# Designing a nanobody against a PIN domain protein

The target was a PIN domain-containing protein from the DPANN group of archaea, and the sequence used may be just one domain of it.

Target sequence: MTSYYVDTCIYLNLWKKEVDESGNKLWESAKNFFEKAENEEAIIYYSGFLLKELIFLLTTEEYLQKKELFDSSLNFKKTILSKEEYELAKSISKANKQLSFYDVIHILLAKKTNSILVTRDRILIQLSKDYSVEARKPEDL

The binder was a nanobody of 113 residues, numbered here sequentially along the chain rather than by an antibody scheme.

Starting binder: QVQLQESGGGLVQAGGSLRLSCAASGNTSSINQLGWYRQAPGKEREFVAAISKSGTSKYADSVKGRFTISRDNAKNTVYLQMNSLKPEDTAVYYCASPIFGYWGQGTQVTVSS

A model of the two together, with the target as the first chain:
Amino acid sequence: MTSYYVDTCIYLNLWKKEVDESGNKLWESAKNFFEKAENEEAIIYYSGFLLKELIFLLTTEEYLQKKELFDSSLNFKKTILSKEEYELAKSISKANKQLSFYDVIHILLAKKTNSILVTRDRILIQLSKDYSVEARKPEDL
Amino acid sequence: QVQLQESGGGLVQAGGSLRLSCAASGNTSSINQLGWYRQAPGKEREFVAAISKSGTSKYADSVKGRFTISRDNAKNTVYLQMNSLKPEDTAVYYCASPIFGYWGQGTQVTVSS
């Protein structure tokens, strides 16, 4: 059974109908990924830290609507970071300035759940390999 | 690009039954999961039940054992059988695929005591 951990930017690609500077419809790639994941009945993991990122990026009304999606969907499942994993994330983030603290948390949670990390961040994709985590863009899945 | 049309709502006495239907049209090949959501006056919208094309289903705790979700994939239609209705089930019921933003217009269910 395939499982995914989806980075915040991919949700925003879909919900904000984002298009990149070259005219590529990032929202369409995200939509196709979510449709494929639903059709496979794959598990999509999320976390309290992903929800915290959404709070900063959405209005309160938008966040409350989107949070309900996570609570009601058939294939979304919450994963929780342990205290030990939190401290590990702090250590990794201090040692690797290329990765934000939240990026490291996403890597660790994808590892914990044996998930493919879905993101568009090229640095995150490259560095996830150092932690034995497969990371891919939505269009590469 | 997908349209959802609810039907089957109405007025019913407590202890009674209703069956809601949600017909999907348009590009329905892209829709695997459909669900029912409800909103009572002055309350937040809440999840009721959802079903996938394969028949996997999920229910809110408040309706388990009383409501049954089913679907007919050939007709692109999802049903909600509501038994043992209570006044607190009174709400507008929406059919939806929320992650993609597809919502029906809603159908009123009113349960009199």

The site on the target combined an acidic stretch around Glu35, Glu38 and Glu41, a hydrophobic patch around Phe34, Leu69 and Phe76, and a loop carrying Leu74 and Asn75. Nothing was assayed: all structures and effects on binding were predicted by a model. Each mutant was built on, and compared with, the template, meaning the best design so far.

## 1. p.Ser52Arg

The binder's Ser52, in CDR2, only grazed the target's Glu41 and Leu74. The arginine mutant was a better predicted binder and became the template. Arg52 packed against both residues, formed a salt bridge with Glu41 and hydrogen-bonded to the Leu74 backbone. Its length probably let it fill space that serine left open.

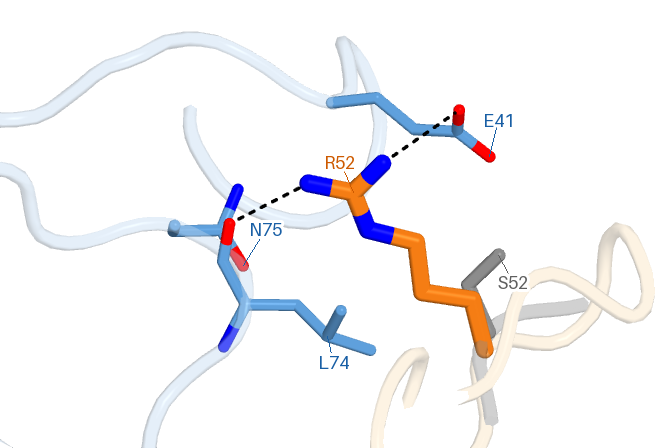
The p.Ser52Arg edit near Glu41, Leu74 and Asn75, with the old side chain gray, the new one orange and target residues blue. Each close-up shows one of several predicted models, with close polar atoms joined by dashes; a bond that most other predictions lack is treated as absent in the text.

## 2. p.Arg52Tyr

Tyrosine replaced the arginine that spanned the target's Glu41 and Leu74. This mutant came out behind in the prediction, so Arg52 stayed. Tyr52 lay against Glu41 and hydrogen-bonded to the target's Asn75, but the salt bridge and its contact with Leu74 were gone. Engaging Glu41 without Leu74 may have been insufficient.

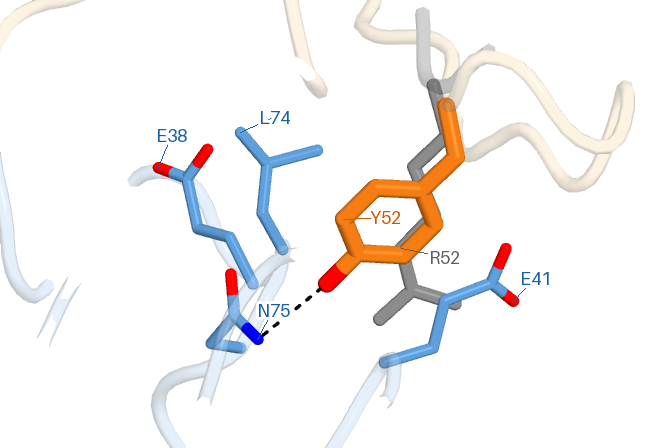
The p.Arg52Tyr edit with target Glu38, Glu41, Leu74 and Asn75.

## 3. p.Thr56Leu

Thr56, in the binder's CDR2, brushed the target's Leu74. Leucine there was expected to hurt binding and was dropped. Leu56 did pack against Leu74, but the binder's Gln33 lost its hydrogen bond to the target's Asn75. That loss may have outweighed the added hydrophobic contact.

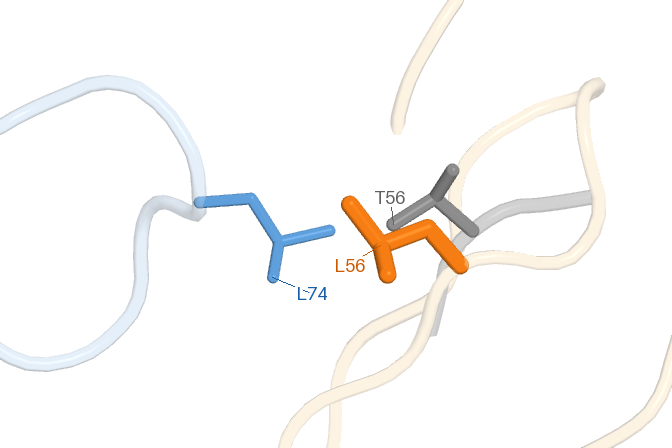
The p.Thr56Leu edit beside target Leu74.

## 4. p.Phe100Trp

The binder's CDR3 residue Phe100 rested on the target's Lys31, Phe34, Glu35 and Glu38. Tryptophan made a far poorer predicted binder, and the template kept phenylalanine. Trp100 no longer packed against Glu38, and the binder's Phe47 lost a backbone hydrogen bond to the target's Glu68. The larger ring perhaps fitted badly and shifted the binder.

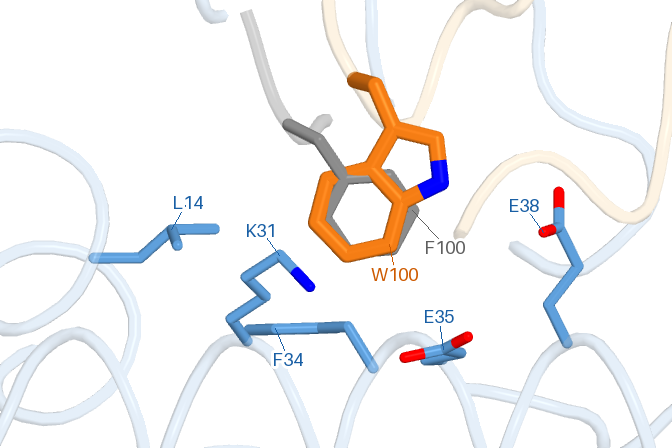
The p.Phe100Trp edit with target Leu14, Lys31, Phe34, Glu35 and Glu38.

## 5. p.Arg52Lys

This edit kept the positive charge of the binder's Arg52, which contacted the target's Glu41 and Leu74. The mutant fell far behind in the prediction and was discarded. Lys52 retained the salt bridge and the Leu74 packing, but lost the Glu41 packing and the bond to the Leu74 backbone. The binder's Gln33 and Ser54 also lost hydrogen bonds. Charge alone apparently could not replace arginine's broad, flat tip.

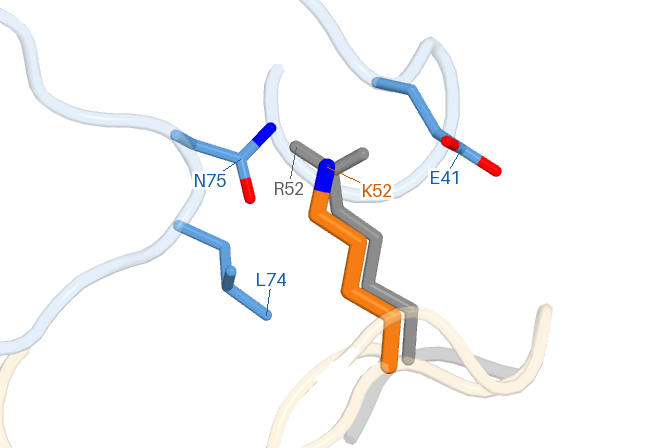
The p.Arg52Lys edit with target Glu41, Leu74 and Asn75.

## 6. p.Ile99Leu

In CDR3, the binder's Ile99 packed against the target's Trp15, Phe34, Leu69 and Phe76, and its backbone hydrogen-bonded to Trp15. Leucine was expected to help binding and entered the template. Leu99 gave up the Trp15 contacts, kept the others and reached Leu14. Branching farther from the backbone probably suited this hydrophobic patch.

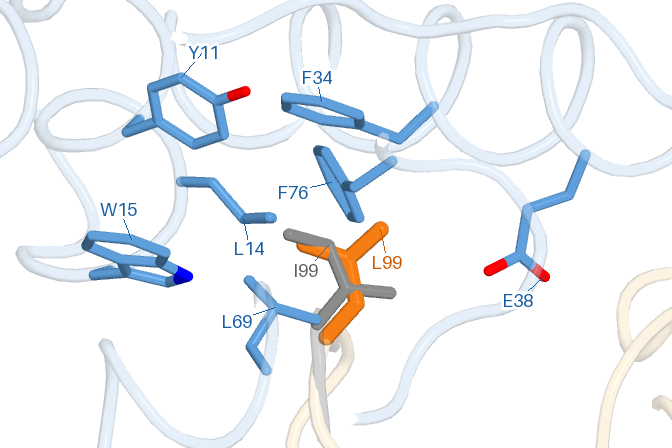
The p.Ile99Leu edit amid target Tyr11, Leu14, Trp15, Phe34, Glu38, Leu69 and Phe76.

## 7. p.Pro98Ser

The binder's neighboring Pro98 had no consistent contact with the target. With serine, the design was a poorer predicted binder, so proline remained. Ser98 only skimmed the target's Leu69 and Ser72, which explained little. Proline restricts the backbone and may have held CDR3 in shape.

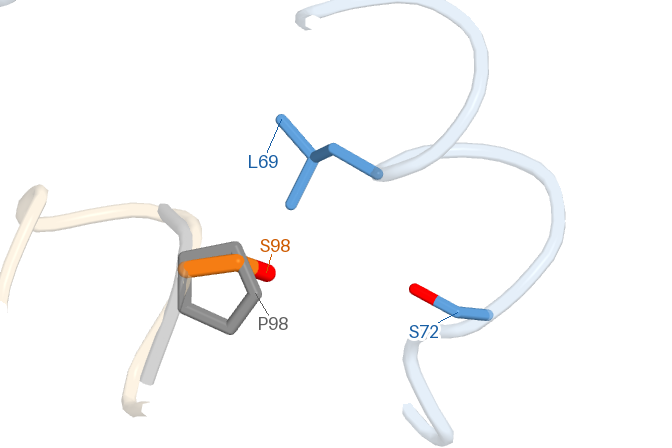
The p.Pro98Ser edit near target Leu69 and Ser72.

## 8. p.Ser29Glu

Ser29, in the binder's CDR1, made glancing contact with the target's Asn39. Glutamate left predicted binding about the same and was not adopted. Glu29 was just as peripheral, so its charge probably had little to act on.

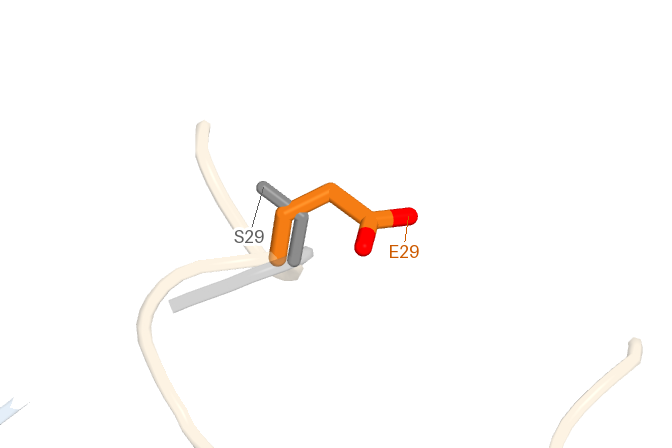
The p.Ser29Glu edit, with no target residue close enough to draw.

## 9. p.Arg52Phe

Phenylalanine replaced the binder's Arg52, which packed against and bonded to the target's Glu41 and Leu74. The mutant came out roughly level in the prediction, and the template kept arginine. Phe52 packed against Glu41, Leu74 and Asn75, while the binder's Asn32 and Gln33 gained contacts with the target's Glu38. The salt bridge thus seemed dispensable. Arginine and phenylalanine both packed against Glu41 and Leu74 together, which serine, tyrosine and lysine did not.

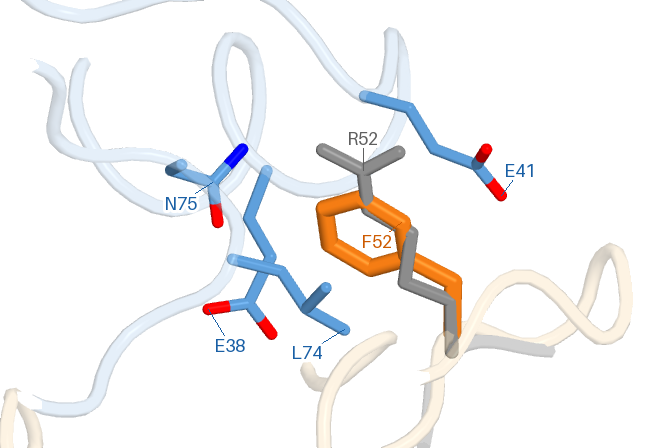
The p.Arg52Phe edit with target Glu38, Glu41, Leu74 and Asn75.

## 10. p.Leu99Val

The binder's Leu99 nestled against the target's Leu14, Phe34, Leu69 and Phe76. Shortening it to valine was expected to hurt greatly, and leucine stayed. Val99 gained a backbone hydrogen bond to Trp15 but missed Leu14, as isoleucine had. Being smaller still, it probably left the patch underfilled.

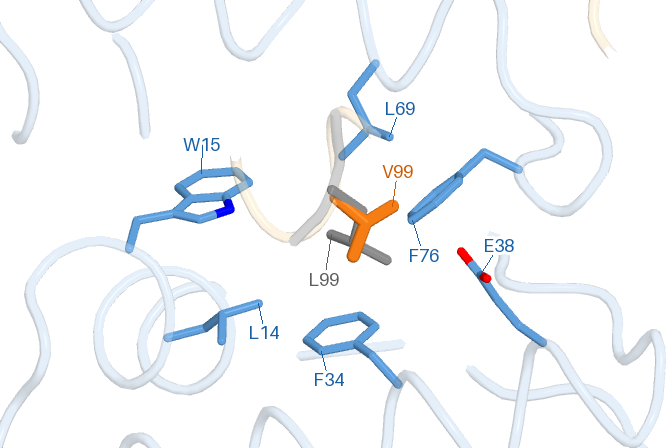
The p.Leu99Val edit amid target Leu14, Trp15, Phe34, Glu38, Leu69 and Phe76.

## 11. p.Ala50Val

Ala50, in the binder's CDR2, scarcely reached the target's Ser72 and Leu74. The valine mutant came out ahead in the prediction and became the template. Val50 packed against Leu74, as the binder's Thr56 now did too, and the Leu99 backbone bonded to the target's Trp15. The added methyl groups likely closed a gap beside Leu74.

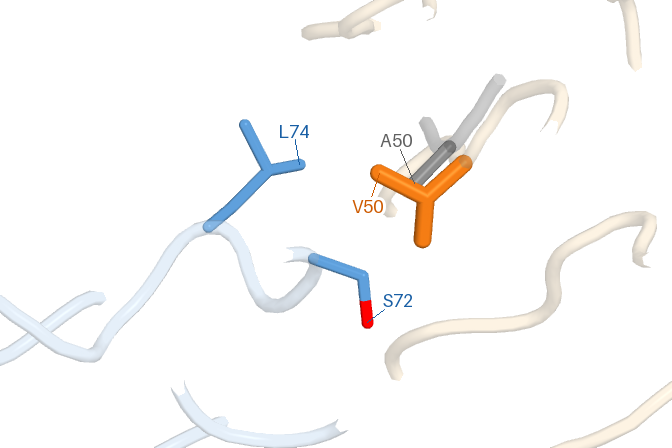
The p.Ala50Val edit beside target Ser72 and Leu74.

## 12. p.Ser57Thr

The binder's CDR2 residue Ser57 lightly touched the target's Leu74. Threonine made little difference to predicted binding and was not kept. Its contact was equally faint, suggesting that the extra methyl group found nothing to pack against.

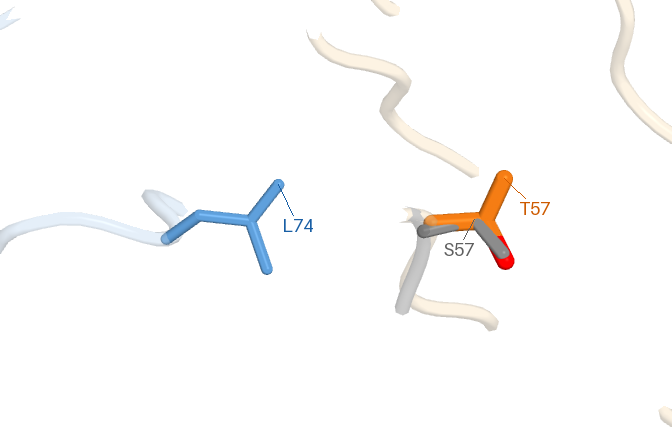
The p.Ser57Thr edit near target Leu74.

## 13. p.Ile31Leu

Ile31, in the binder's CDR1, had no lasting contact with the target. Leucine gave a better predicted binder and was carried forward. Leu31 also stayed off the target, but the binder's Ser29 and Ser30 gained hydrogen bonds to the target's Glu35, and Leu99 packed against Trp15. The effect was presumably indirect, through the shape of CDR1.

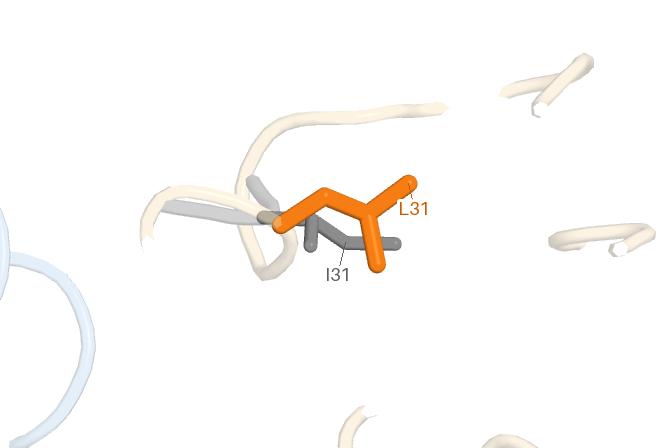
The p.Ile31Leu edit, with no target residue near enough to show.

## 14. p.Thr56Asp

By now the binder's Thr56 packed against the target's Leu74. With aspartate, predicted binding was essentially unchanged, and threonine stayed. Asp56 lost that packing and put a negative charge near the target's Glu41. The contacts did not explain this tolerance, though packing from position 56 seemed to matter little.

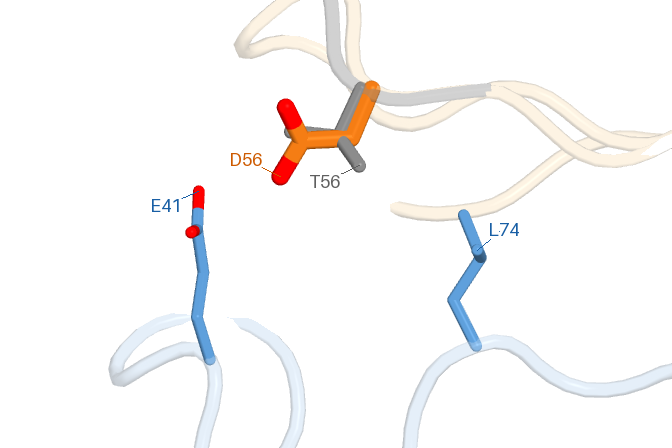
The p.Thr56Asp edit with target Glu41 and Leu74.

## 15. p.Gln33Ile

The binder's Gln33, in CDR1, packed against the target's Leu74 and hydrogen-bonded to its backbone and to Asn75. Isoleucine came out behind in the prediction and was set aside. Ile33 packed only against Glu38, and the binder's Arg52 lost its salt bridge and its bond to the Leu74 backbone. Glutamine's amide probably anchored this region in a way that a hydrocarbon could not.

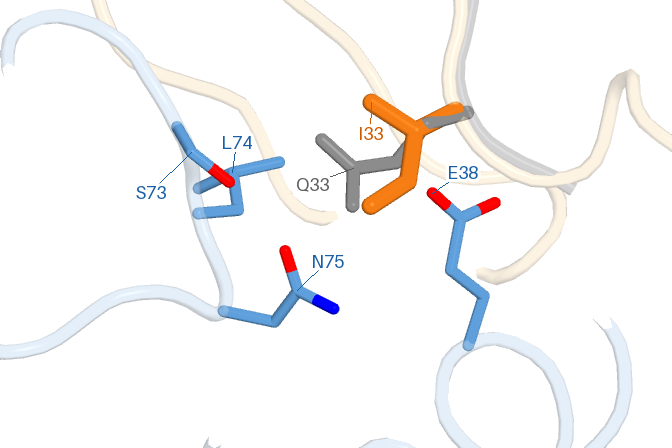
The p.Gln33Ile edit with target Glu38, Ser73, Leu74 and Asn75.

## 16. p.Ser30Arg

In CDR1, the binder's Ser30 hydrogen-bonded to the target's Lys31 and Glu35 and packed against the latter. The arginine mutant was a much poorer predicted binder, so serine was retained. Arg30 still lay against Glu35 but formed no salt bridge, and the hydrogen bonds from positions 29 and 30 disappeared. A long, positive side chain probably fitted poorly so close to Lys31.

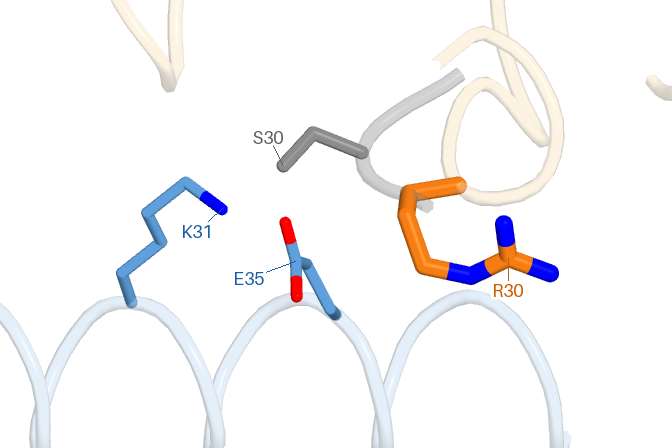
The p.Ser30Arg edit beside target Lys31 and Glu35.

## 17. p.Ser57Ala

This edit removed the hydroxyl from the binder's Ser57, which grazed the target's Leu74. It was expected neither to help nor to hurt appreciably, and the template stood. Ala57 remained marginal, although the binder's Leu99 lost its packing against the target's Trp15. The hydroxyl apparently contributed little.

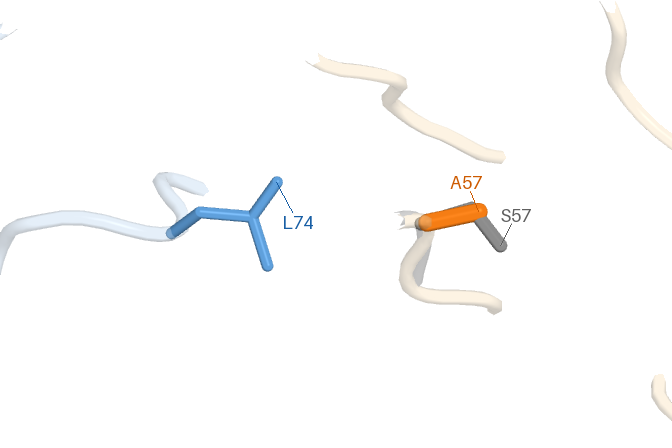
The p.Ser57Ala edit near target Leu74.

## 18. p.Gln33Leu

Leucine replaced the binder's Gln33, the hydrogen-bond partner of the target's Asn75 and Leu74 backbone. The edit was expected to hurt binding, and glutamine stayed. Leu33 packed against Glu38 and Leu74 but, like isoleucine, could not supply those bonds. The binder's Tyr37 also lost its bond to the target's Ser72. Packing seemed a poor substitute for the amide.

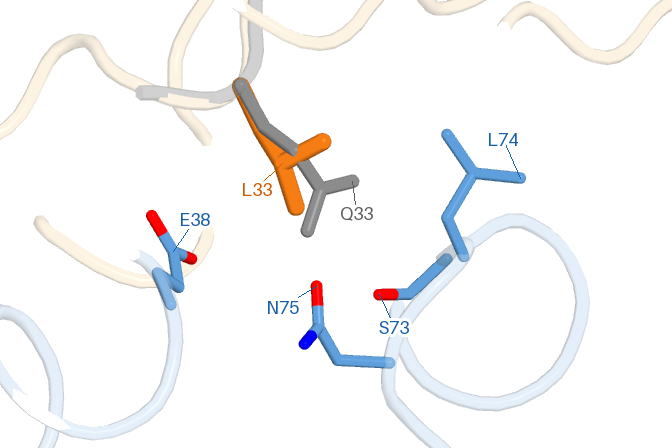
The p.Gln33Leu edit with target Glu38, Ser73, Leu74 and Asn75.

## The final design and what the target wanted

The best design combined p.Ile31Leu, p.Ala50Val, p.Ser52Arg and p.Ile99Leu. It was a far better predicted binder than the start, with a confidently modelled interface.

Final binder: QVQLQESGGGLVQAGGSLRLSCAASGNTSSLNQLGWYRQAPGKEREFVAVIRKSGTSKYADSVKGRFTISRDNAKNTVYLQMNSLKPEDTAVYYCASPLFGYWGQGTQVTVSS

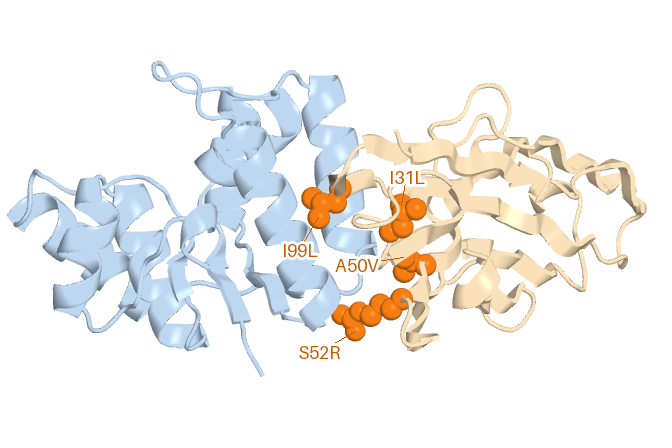
The final complex, with the target pale blue, the binder pale orange and side chains that differ from the start as orange spheres.

At the target's hydrophobic patch, the predictions favored leucine at binder position 99, flanked by Pro98 and Phe100. Around the target's Leu74, they favored valine at 50 and a side chain at 52 that also packed against Glu41, with arginine and phenylalanine about equal. In CDR1 they favored polar partners, Ser30 for the target's Lys31 and Glu35 and Gln33 for its Leu74 backbone and Asn75, with Leu31 in apparent support. The binder's Tyr37, Phe47, Asn32, Ser54 and Lys58 also contacted the target but were never varied.

The predictions disfavored shrinking position 99, enlarging 100, replacing Pro98 with serine, and putting aliphatic side chains at 33 or leucine at 56. The edits tried at 29 and 57 gained nothing. Nor was positive charge enough on this acidic surface: Lys52 and Arg30 were both far poorer in the prediction, suggesting that fit mattered more.